# Minibinder variants against ubiquitin-related modifier 1

The target is the ubiquitin-related modifier 1 homolog of Drosophila willistoni.

Target sequence: MANDLKLILELSAGAELLFGNIKRRQLSLDGSQKWTIGSLLKWMHANILTRSPELFIQGDTVRPGILVLVNDTDWELLGGLDYELQQNDNILFISTLHGG

Starting binder sequence: MSEEEERLREKHQELIAIAILAYRAYRERHGEDLKKAEKLYAEIFEAIKKAKDEEEMIKHLEEFINFLKENQ

The two are predicted to dock like this:
Amino acid sequence: MANDLKLILELSAGAELLFGNIKRRQLSLDGSQKWTIGSLLKWMHANILTRSPELFIQGDTVRPGILVLVNDTDWELLGGLDYELQQNDNILFISTLHGG
Amino acid sequence: MSEEEERLREKHQELIAIAILAYRAYRERHGEDLKKAEKLYAEIFEAIKKAKDEEEMIKHLEEFINFLKENQ
Repeated sequence: MANDLKLILELSAGAELLFGNIKRRQLSLDGSQKWTIGSLLKWMHANILTRSPELFIQGDTVRPGILVLVNDTDWELLGGLDYELQQNDNILFISTLHGG
Repeated sequence: MSEEEERLREKHQELIAIAILAYRAYRERHGEDLKKAEKLYAEIFEAIKKAKDEEEMIKHLEEFINFLKENQ
């Protein structure tokens, strides 16, 4: 059995409204493939985003007002979209009114 | 997770957002002379994560914000 890639997904400051009002959930992704934040965003869009995708995603990345944290560190310090997900990572999206 | 732990987690997330937005506003104004600010930015996330309570988180954030203000 290939073990799934397990993540904690958190959504804050209104971002959870786009995902069924669930602020924290565990995700199990296919462990046989490599995952990045970029591919996670595509998966979330296809599988758990419930409404108004333009408020979360713009092009291949998050809408400018969305902050992205990997284990509570700004993703810019870790490679952004190209950050390769690790087992038990905490991925947090925070919605703001600012453009980024 | 206890109610107290959940409240602390929410405050932690708020303070993280403030740190990010403050740093990005500073970066927008200052261009390339960012070496010490970058070092402090990389460090603030661990400092907030390791803080034992909200008061300690706020202390770390205030020190960071004050540095950014003094170096505008």

All structures and binding effects described here come from computation, not from measurement.

Step 1. The starting binder takes G to K at position 31, in a loop, and L to I at position 61, in helix 3. Neither old residue has a steady target contact. The predicted effect on binding is positive, and this variant becomes the current lead. The new residues also stay off the target, and binder H12 loses its contact with target D72, so the contacts do not explain the gain.

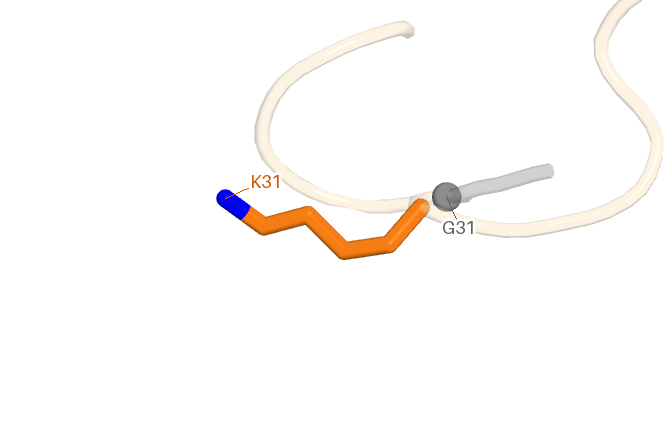
G to K at position 31, with no target residue near enough to draw; close-ups show old side chains in gray, new ones in orange and target residues in blue. Throughout, dashed lines are the polar contacts of just the one model drawn; the discussion ignores those that don't recur across predictions.

Step 2. The substitutions are R to N at position 24, in helix 1, and Y to G at position 41, in helix 2. Binder R24 forms salt bridges with target D74 and E76, while Y41 hydrogen-bonds to target D74 and lies against it and L77. According to the structural model, the pair greatly decreases binding. The variant has no reliable placement, probably because two anchors on one acidic patch disappear together.

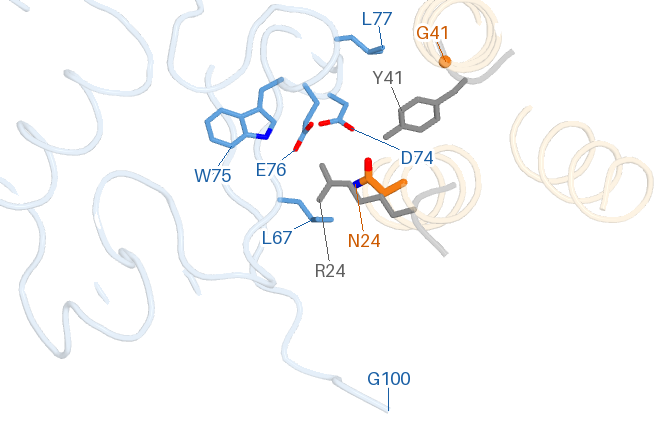
R to N at position 24 and Y to G at position 41, with target D74, E76 and L77.

Step 3. This step combines R to L at position 9, I to N at 16, R to N at 24 and F to N at 45. Binder R9 pairs with target E10 and D72, and binder R24 with target D74 and E76. I16 touches target L69 and D72, and F45 covers target T73, D74 and L77. With these substitutions in the sequence, affinity is expected to be far lower. No dependable complex emerges. Lost charge pairing and lost nonpolar surface may both contribute.

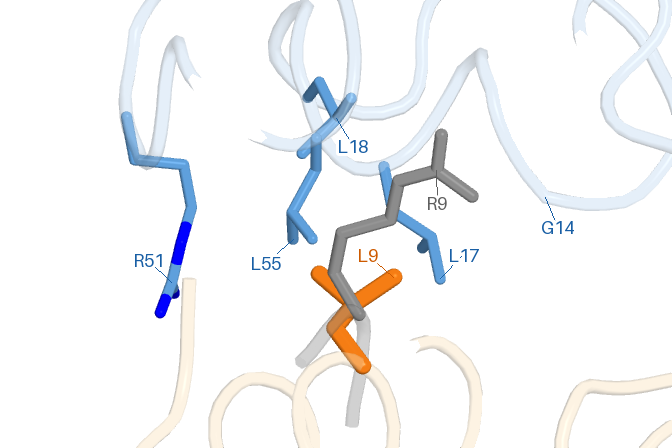
R to L at position 9, with the old binder overlaid on the new pose, near target L17, L18 and R51.

Step 4. The binder takes Q to R at position 13 and A to K at position 42. Q13 hydrogen-bonds to target E10 and S12 and touches L92, and A42 rests on target L77. Here the pair sharply lowers predicted binding. R13 forms salt bridges with target E10 and D72, and K42 still meets target L77, but binder R9 and I16 both lose target D72. The new arginine may compete with R9 for the same acids.

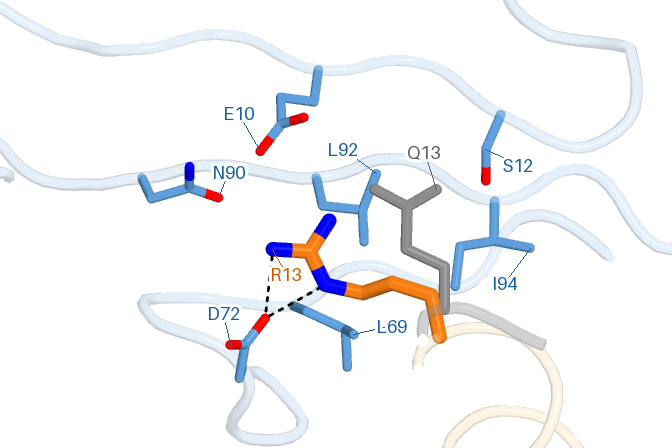
Q to R at position 13, with target E10, S12, D72 and L92.

Step 5. The substitutions are A to V at position 17, R to V at 24, F to H at 45 and E to S at 46. A17 sits against target I94, binder R24 pairs with target D74 and E76, F45 covers target T73, D74 and L77, and E46 grazes target T73. Per the model, binding moves far downward from the current lead. The binding geometry is uncertain. Losing the arginine's salt bridges is a plausible cause, though the four effects cannot be separated.

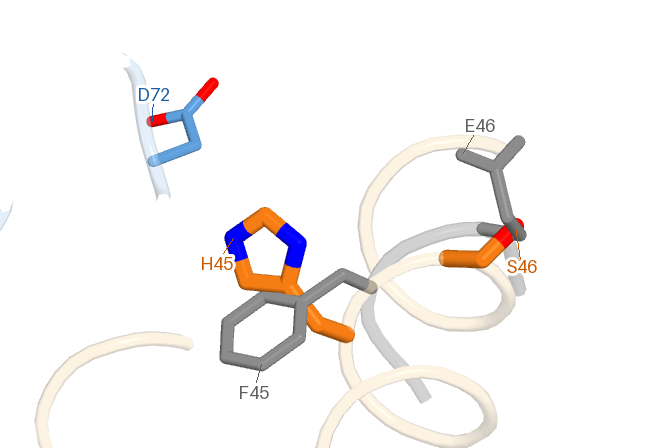
F to H at position 45 and E to S at position 46, with the old binder overlaid on the new pose, near target D72.

Step 6. This step makes I to A at position 16, L to T at 21, K to E at 36 and D to S at 53. In helix 1, I16 touches target L69 and D72, and L21 touches target L67, T96 and H98. The other two have no steady partner. The computed effect on binding is positive, and all four pass into the current lead. A16 and T21 only brush target L69 and L67, respectively, while binder H12 and F45 gain contact with target D72. Smaller side chains may let these neighbors settle closer, but no single substitution can be credited.

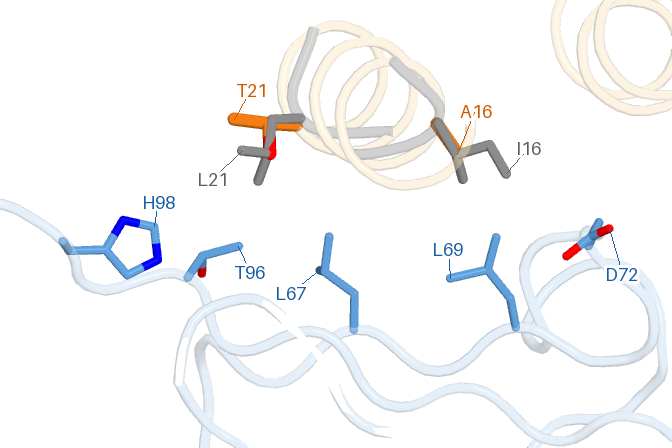
L to T at position 21 and I to A at position 16, with target L67, L69, D72 and H98.

Step 7. M to R at position 1 replaces a terminal residue that leans on target R24. According to the structural model, this slightly decreases binding. R1 pairs with target E10 but sits near target R24, which loses its salt bridge to binder E6. Repulsion between the arginines may outweigh the new pairing.

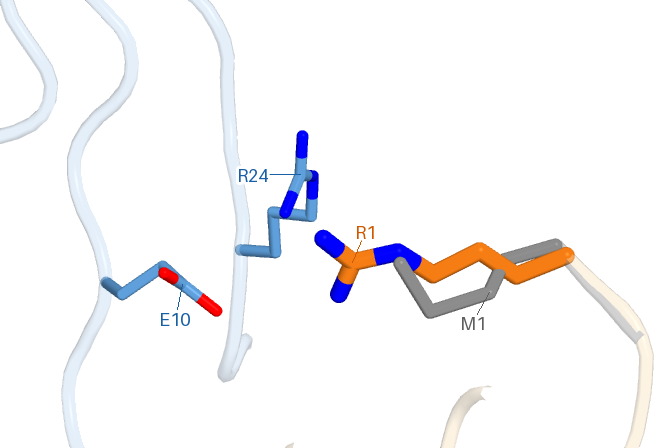
M to R at position 1, with target E10 and R24.

Step 8. F to W at position 67 alters a helix 3 residue with no lasting target contact. Once it is in the sequence, expected affinity is about unchanged, and the current lead stays. W67 also lies outside the interface, which probably explains the small effect, although binder F45 loses its contact with target D72.

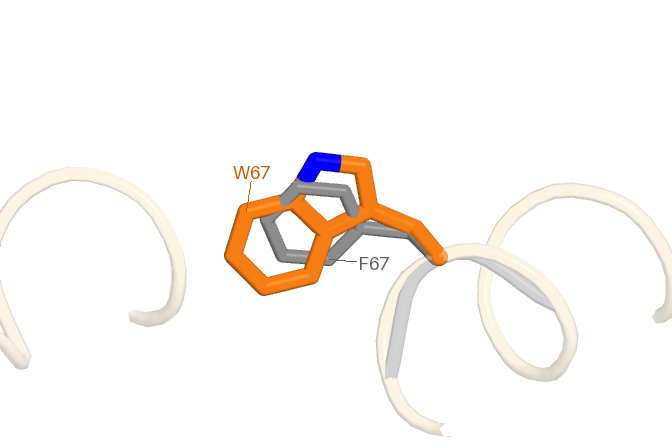
F to W at position 67, with no target residue near enough to draw.

Step 9. The binder takes H to R at position 12, R to Y at 27, F to Y at 45 and K to A at 49. H12 touches target D72, R27 pairs with target E76, F45 covers target D72 through D74 and L77, and K49 hydrogen-bonds to the backbone of target N71. Here the set greatly lowers modelled binding. No trustworthy pose results, perhaps because several contacts along one stretch of the target are disturbed at once.

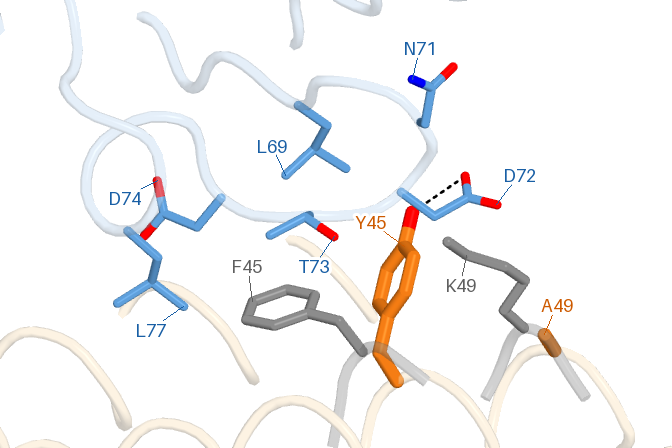
F to Y at position 45 and K to A at position 49, with target N71, D72, T73, D74 and L77.

Step 10. I to Y at position 20 changes a helix 1 residue seated on target L67, L69 and D74. Per the model, binding moves steeply downward from the current lead. Y20 touches target L67 and T96 instead, and binder E10, H12 and Q13 lose their contacts with target K23, D72 and E10, respectively. The ring is probably too bulky for this site and displaces the helix.

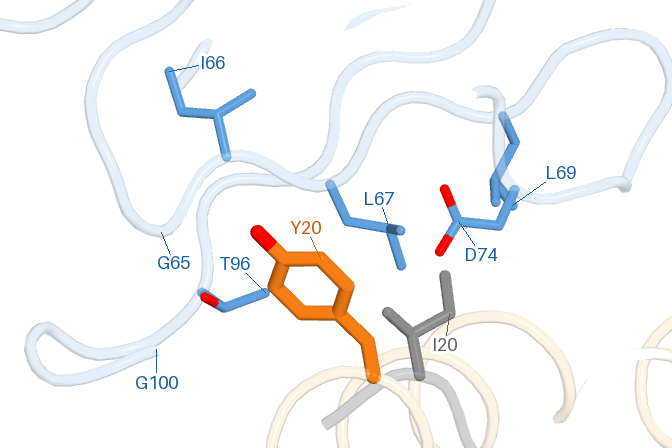
I to Y at position 20, with target L67, L69, D74 and T96.

Step 11. The substitutions are M to Y at position 1 and R to F at position 24. M1 touches target R24, and the binder's own R24 pairs with target D74 and E76. The predicted effect on binding is strongly negative. Y1 has no steady contact, F24 merely rests against target E76, and binder Q13, A17 and K49 each lose a contact. A likely factor is that a neutral ring cannot replace the charge pairing.

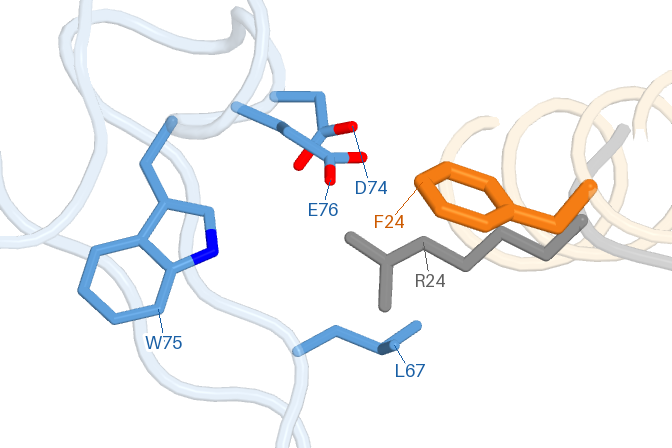
R to F at position 24, with target L67, D74, W75 and E76.

Step 12. This step combines R to N at positions 24 and 27, Y to F at 41 and F to N at 45. Both arginines pair with target E76, and binder R24 also with target D74. Both rings touch target D74 and L77, with Y41 hydrogen-bonding to the aspartate. According to the structural model, the set greatly decreases binding. The binder cannot be placed with confidence, plausibly because the acidic patch loses its polar partners.

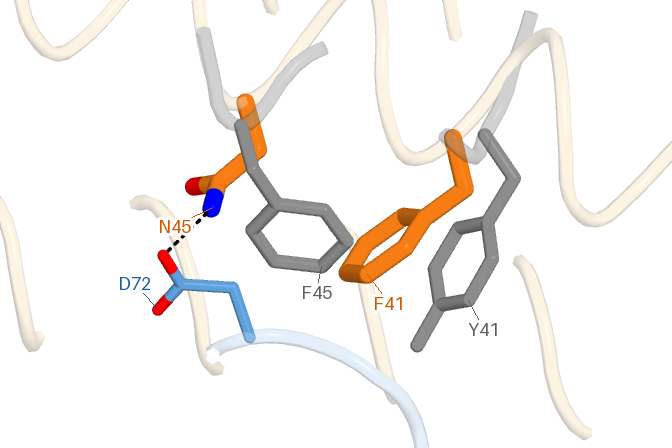
F to N at position 45 and Y to F at position 41, with the old binder overlaid on the new pose, near target D72.

Step 13. Y to N at position 41 replaces the ring that touches target D74 and L77 and hydrogen-bonds to D74. With asparagine in place, affinity is predicted to be lower. N41 keeps only target L77, and binder E6 and K49 lose polar contacts. The side chain seems too short to reach the aspartate.

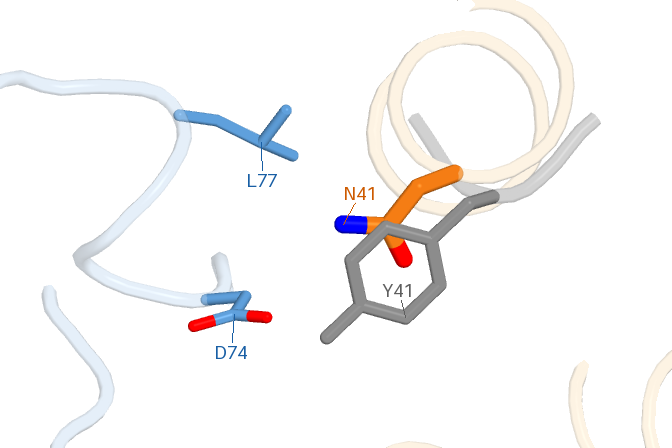
Y to N at position 41, with target D74 and L77.

Step 14. R to H at position 9 changes the helix 1 residue that pairs with target E10 and D72, close to the like charge of target R24. Here the substitution sharply lowers computed binding. H9 hydrogen-bonds to target E10 and R24, but both salt bridges go, as does the one from binder E6 to target R24. Pairing with both acids apparently matters more than relieving the repulsion.

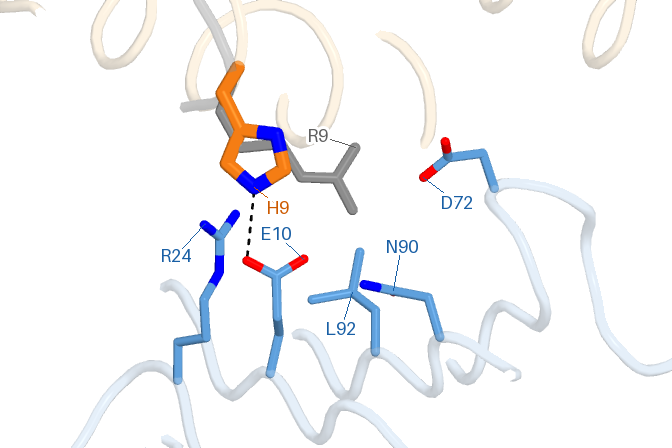
R to H at position 9, with target E10, R24 and D72.

Step 15. L to A at position 34 shortens a helix 2 residue with no steady target contact. Per the model, binding moves neither clearly up nor down, and the current lead stays. Binder E6 loses its salt bridge with target R24, while binder R9 no longer sits near that like charge. These shifts may offset each other, and A34 itself remains off the interface.

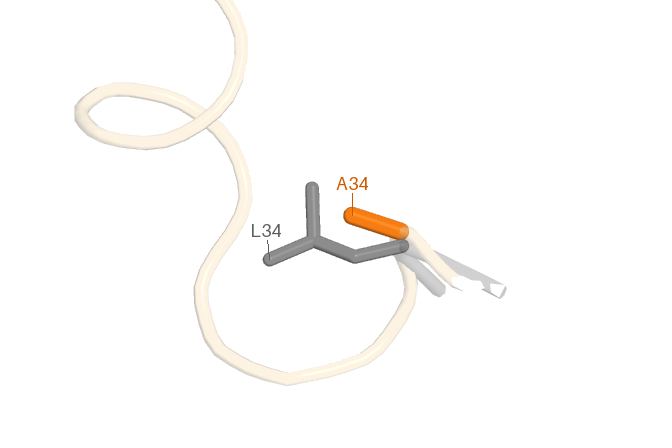
L to A at position 34, with no target residue near enough to draw.

Step 16. Q to R at position 13 now comes alone. In the current lead, Q13 hydrogen-bonds to target E10 and touches L92. The predicted effect on binding is strongly negative. R13 pairs with target E10 and D72 and hydrogen-bonds to N90, yet binder E6, R9 and E10 lose their salt bridges to target R24, D72 and K23, respectively. As in step 4, the arginine seems to gain its contacts at its neighbors' expense.

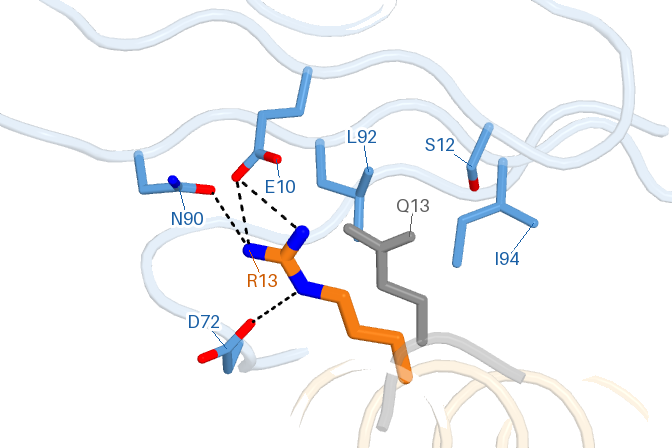
Q to R at position 13, with target E10, D72, N90 and L92.

Step 17. Y to K at position 41 again replaces the tyrosine that hydrogen-bonds to target D74 and lies against it and L77. According to the structural model, this increases binding, and K41 joins the current lead. It keeps both packing contacts and forms salt bridges with target D74 and E76, although binder K49 loses its bond to target N71. Lysine probably supplies the reach that asparagine lacks, along with a complementary charge.

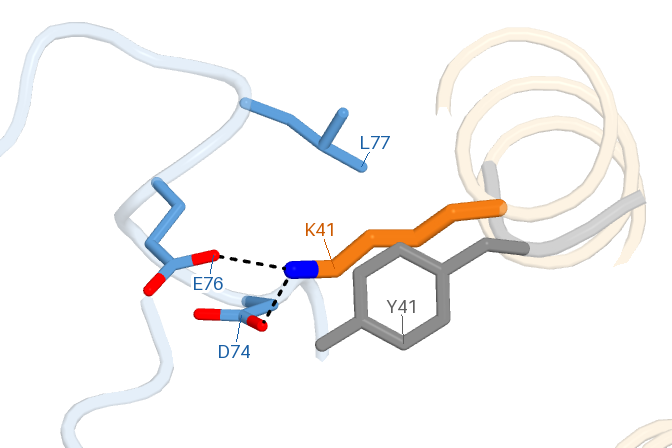
Y to K at position 41, with target D74, E76 and L77.

Step 18. The binder takes Q to Y at position 13 and K to I at position 41. Q13 contacts target E10 and L92, and K41 pairs with target D74 and E76 and touches L77. Once both are in the sequence, expected affinity is far lower. The model finds no convincing arrangement. Crowding at position 13 and lost charge at position 41 are both possible causes.

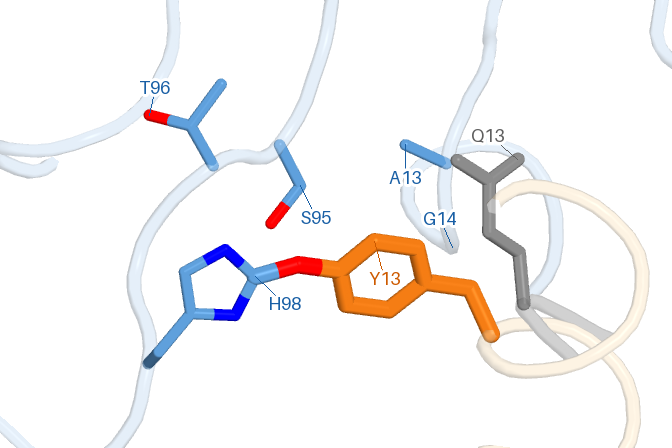
Q to Y at position 13, with the old binder overlaid on the new pose, near target A13, G14, T96 and H98.

Step 19. The substitutions are H to K at position 12, Q to R at 13, A to K at 42 and H to A at 60. H12 touches target D72, Q13 contacts target E10 and L92, A42 grazes target L77, and H60 has no steady partner. Here the set greatly lowers predicted binding. K12 leaves the target, and R13 again pairs with target E10 and D72 while binder R9 loses D72. Step 16 suggests that R13 could account for much of the drop.

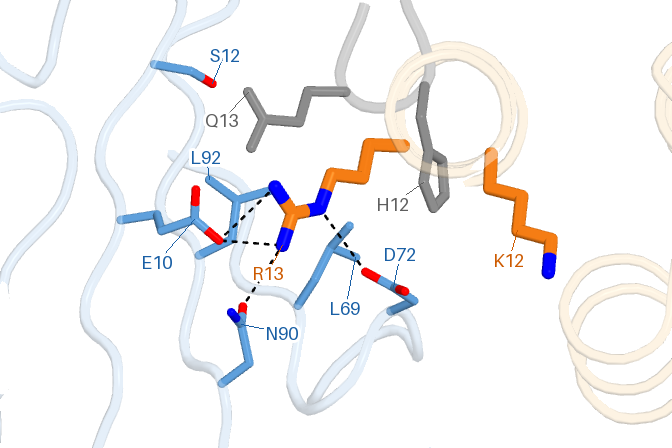
Q to R at position 13 and H to K at position 12, with target E10, D72, N90 and L92.

The best design overall comes from step 17 and carries the substitutions of steps 1, 6 and 17. It is predicted to bind far better than the starting binder, with a confidently modelled interface.

Final binder sequence: MSEEEERLREKHQELAAIAITAYRAYRERHKEDLKEAEKLKAEIFEAIKKAKSEEEMIKHIEEFINFLKENQ

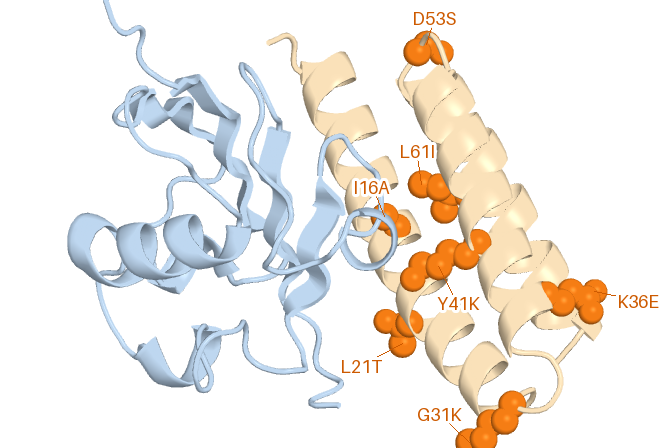
The final complex, with the target in pale blue, the binder in pale orange and side chains that differ from the start as orange spheres.

The predictions favor long, positively charged side chains facing the target's acids: binder R9 at target E10 and D72, and binder R24, R27 and K41 at the patch formed by target D74 and E76. Single substitutions support this at positions 9 and 41, whereas positions 24 and 27 change only in combinations. Binder E6 and E10 supply negative charges opposite target R24 and K23.

The favored packing uses a medium-sized aliphatic residue, I20, on target L67 and L69. The best design also keeps the small A17 on target I94 and the F45 ring across target D72 through D74 and L77, though neither is tested alone. Smaller residues at binder positions 16 and 21 are favored as part of a group, and position 13 does best as a neutral, hydrogen-bonding glutamine. The predictions disfavor arginine at 13, tyrosine at 20, histidine at 9, a short neutral residue at 41 and every tested combination that removes the arginine at 24.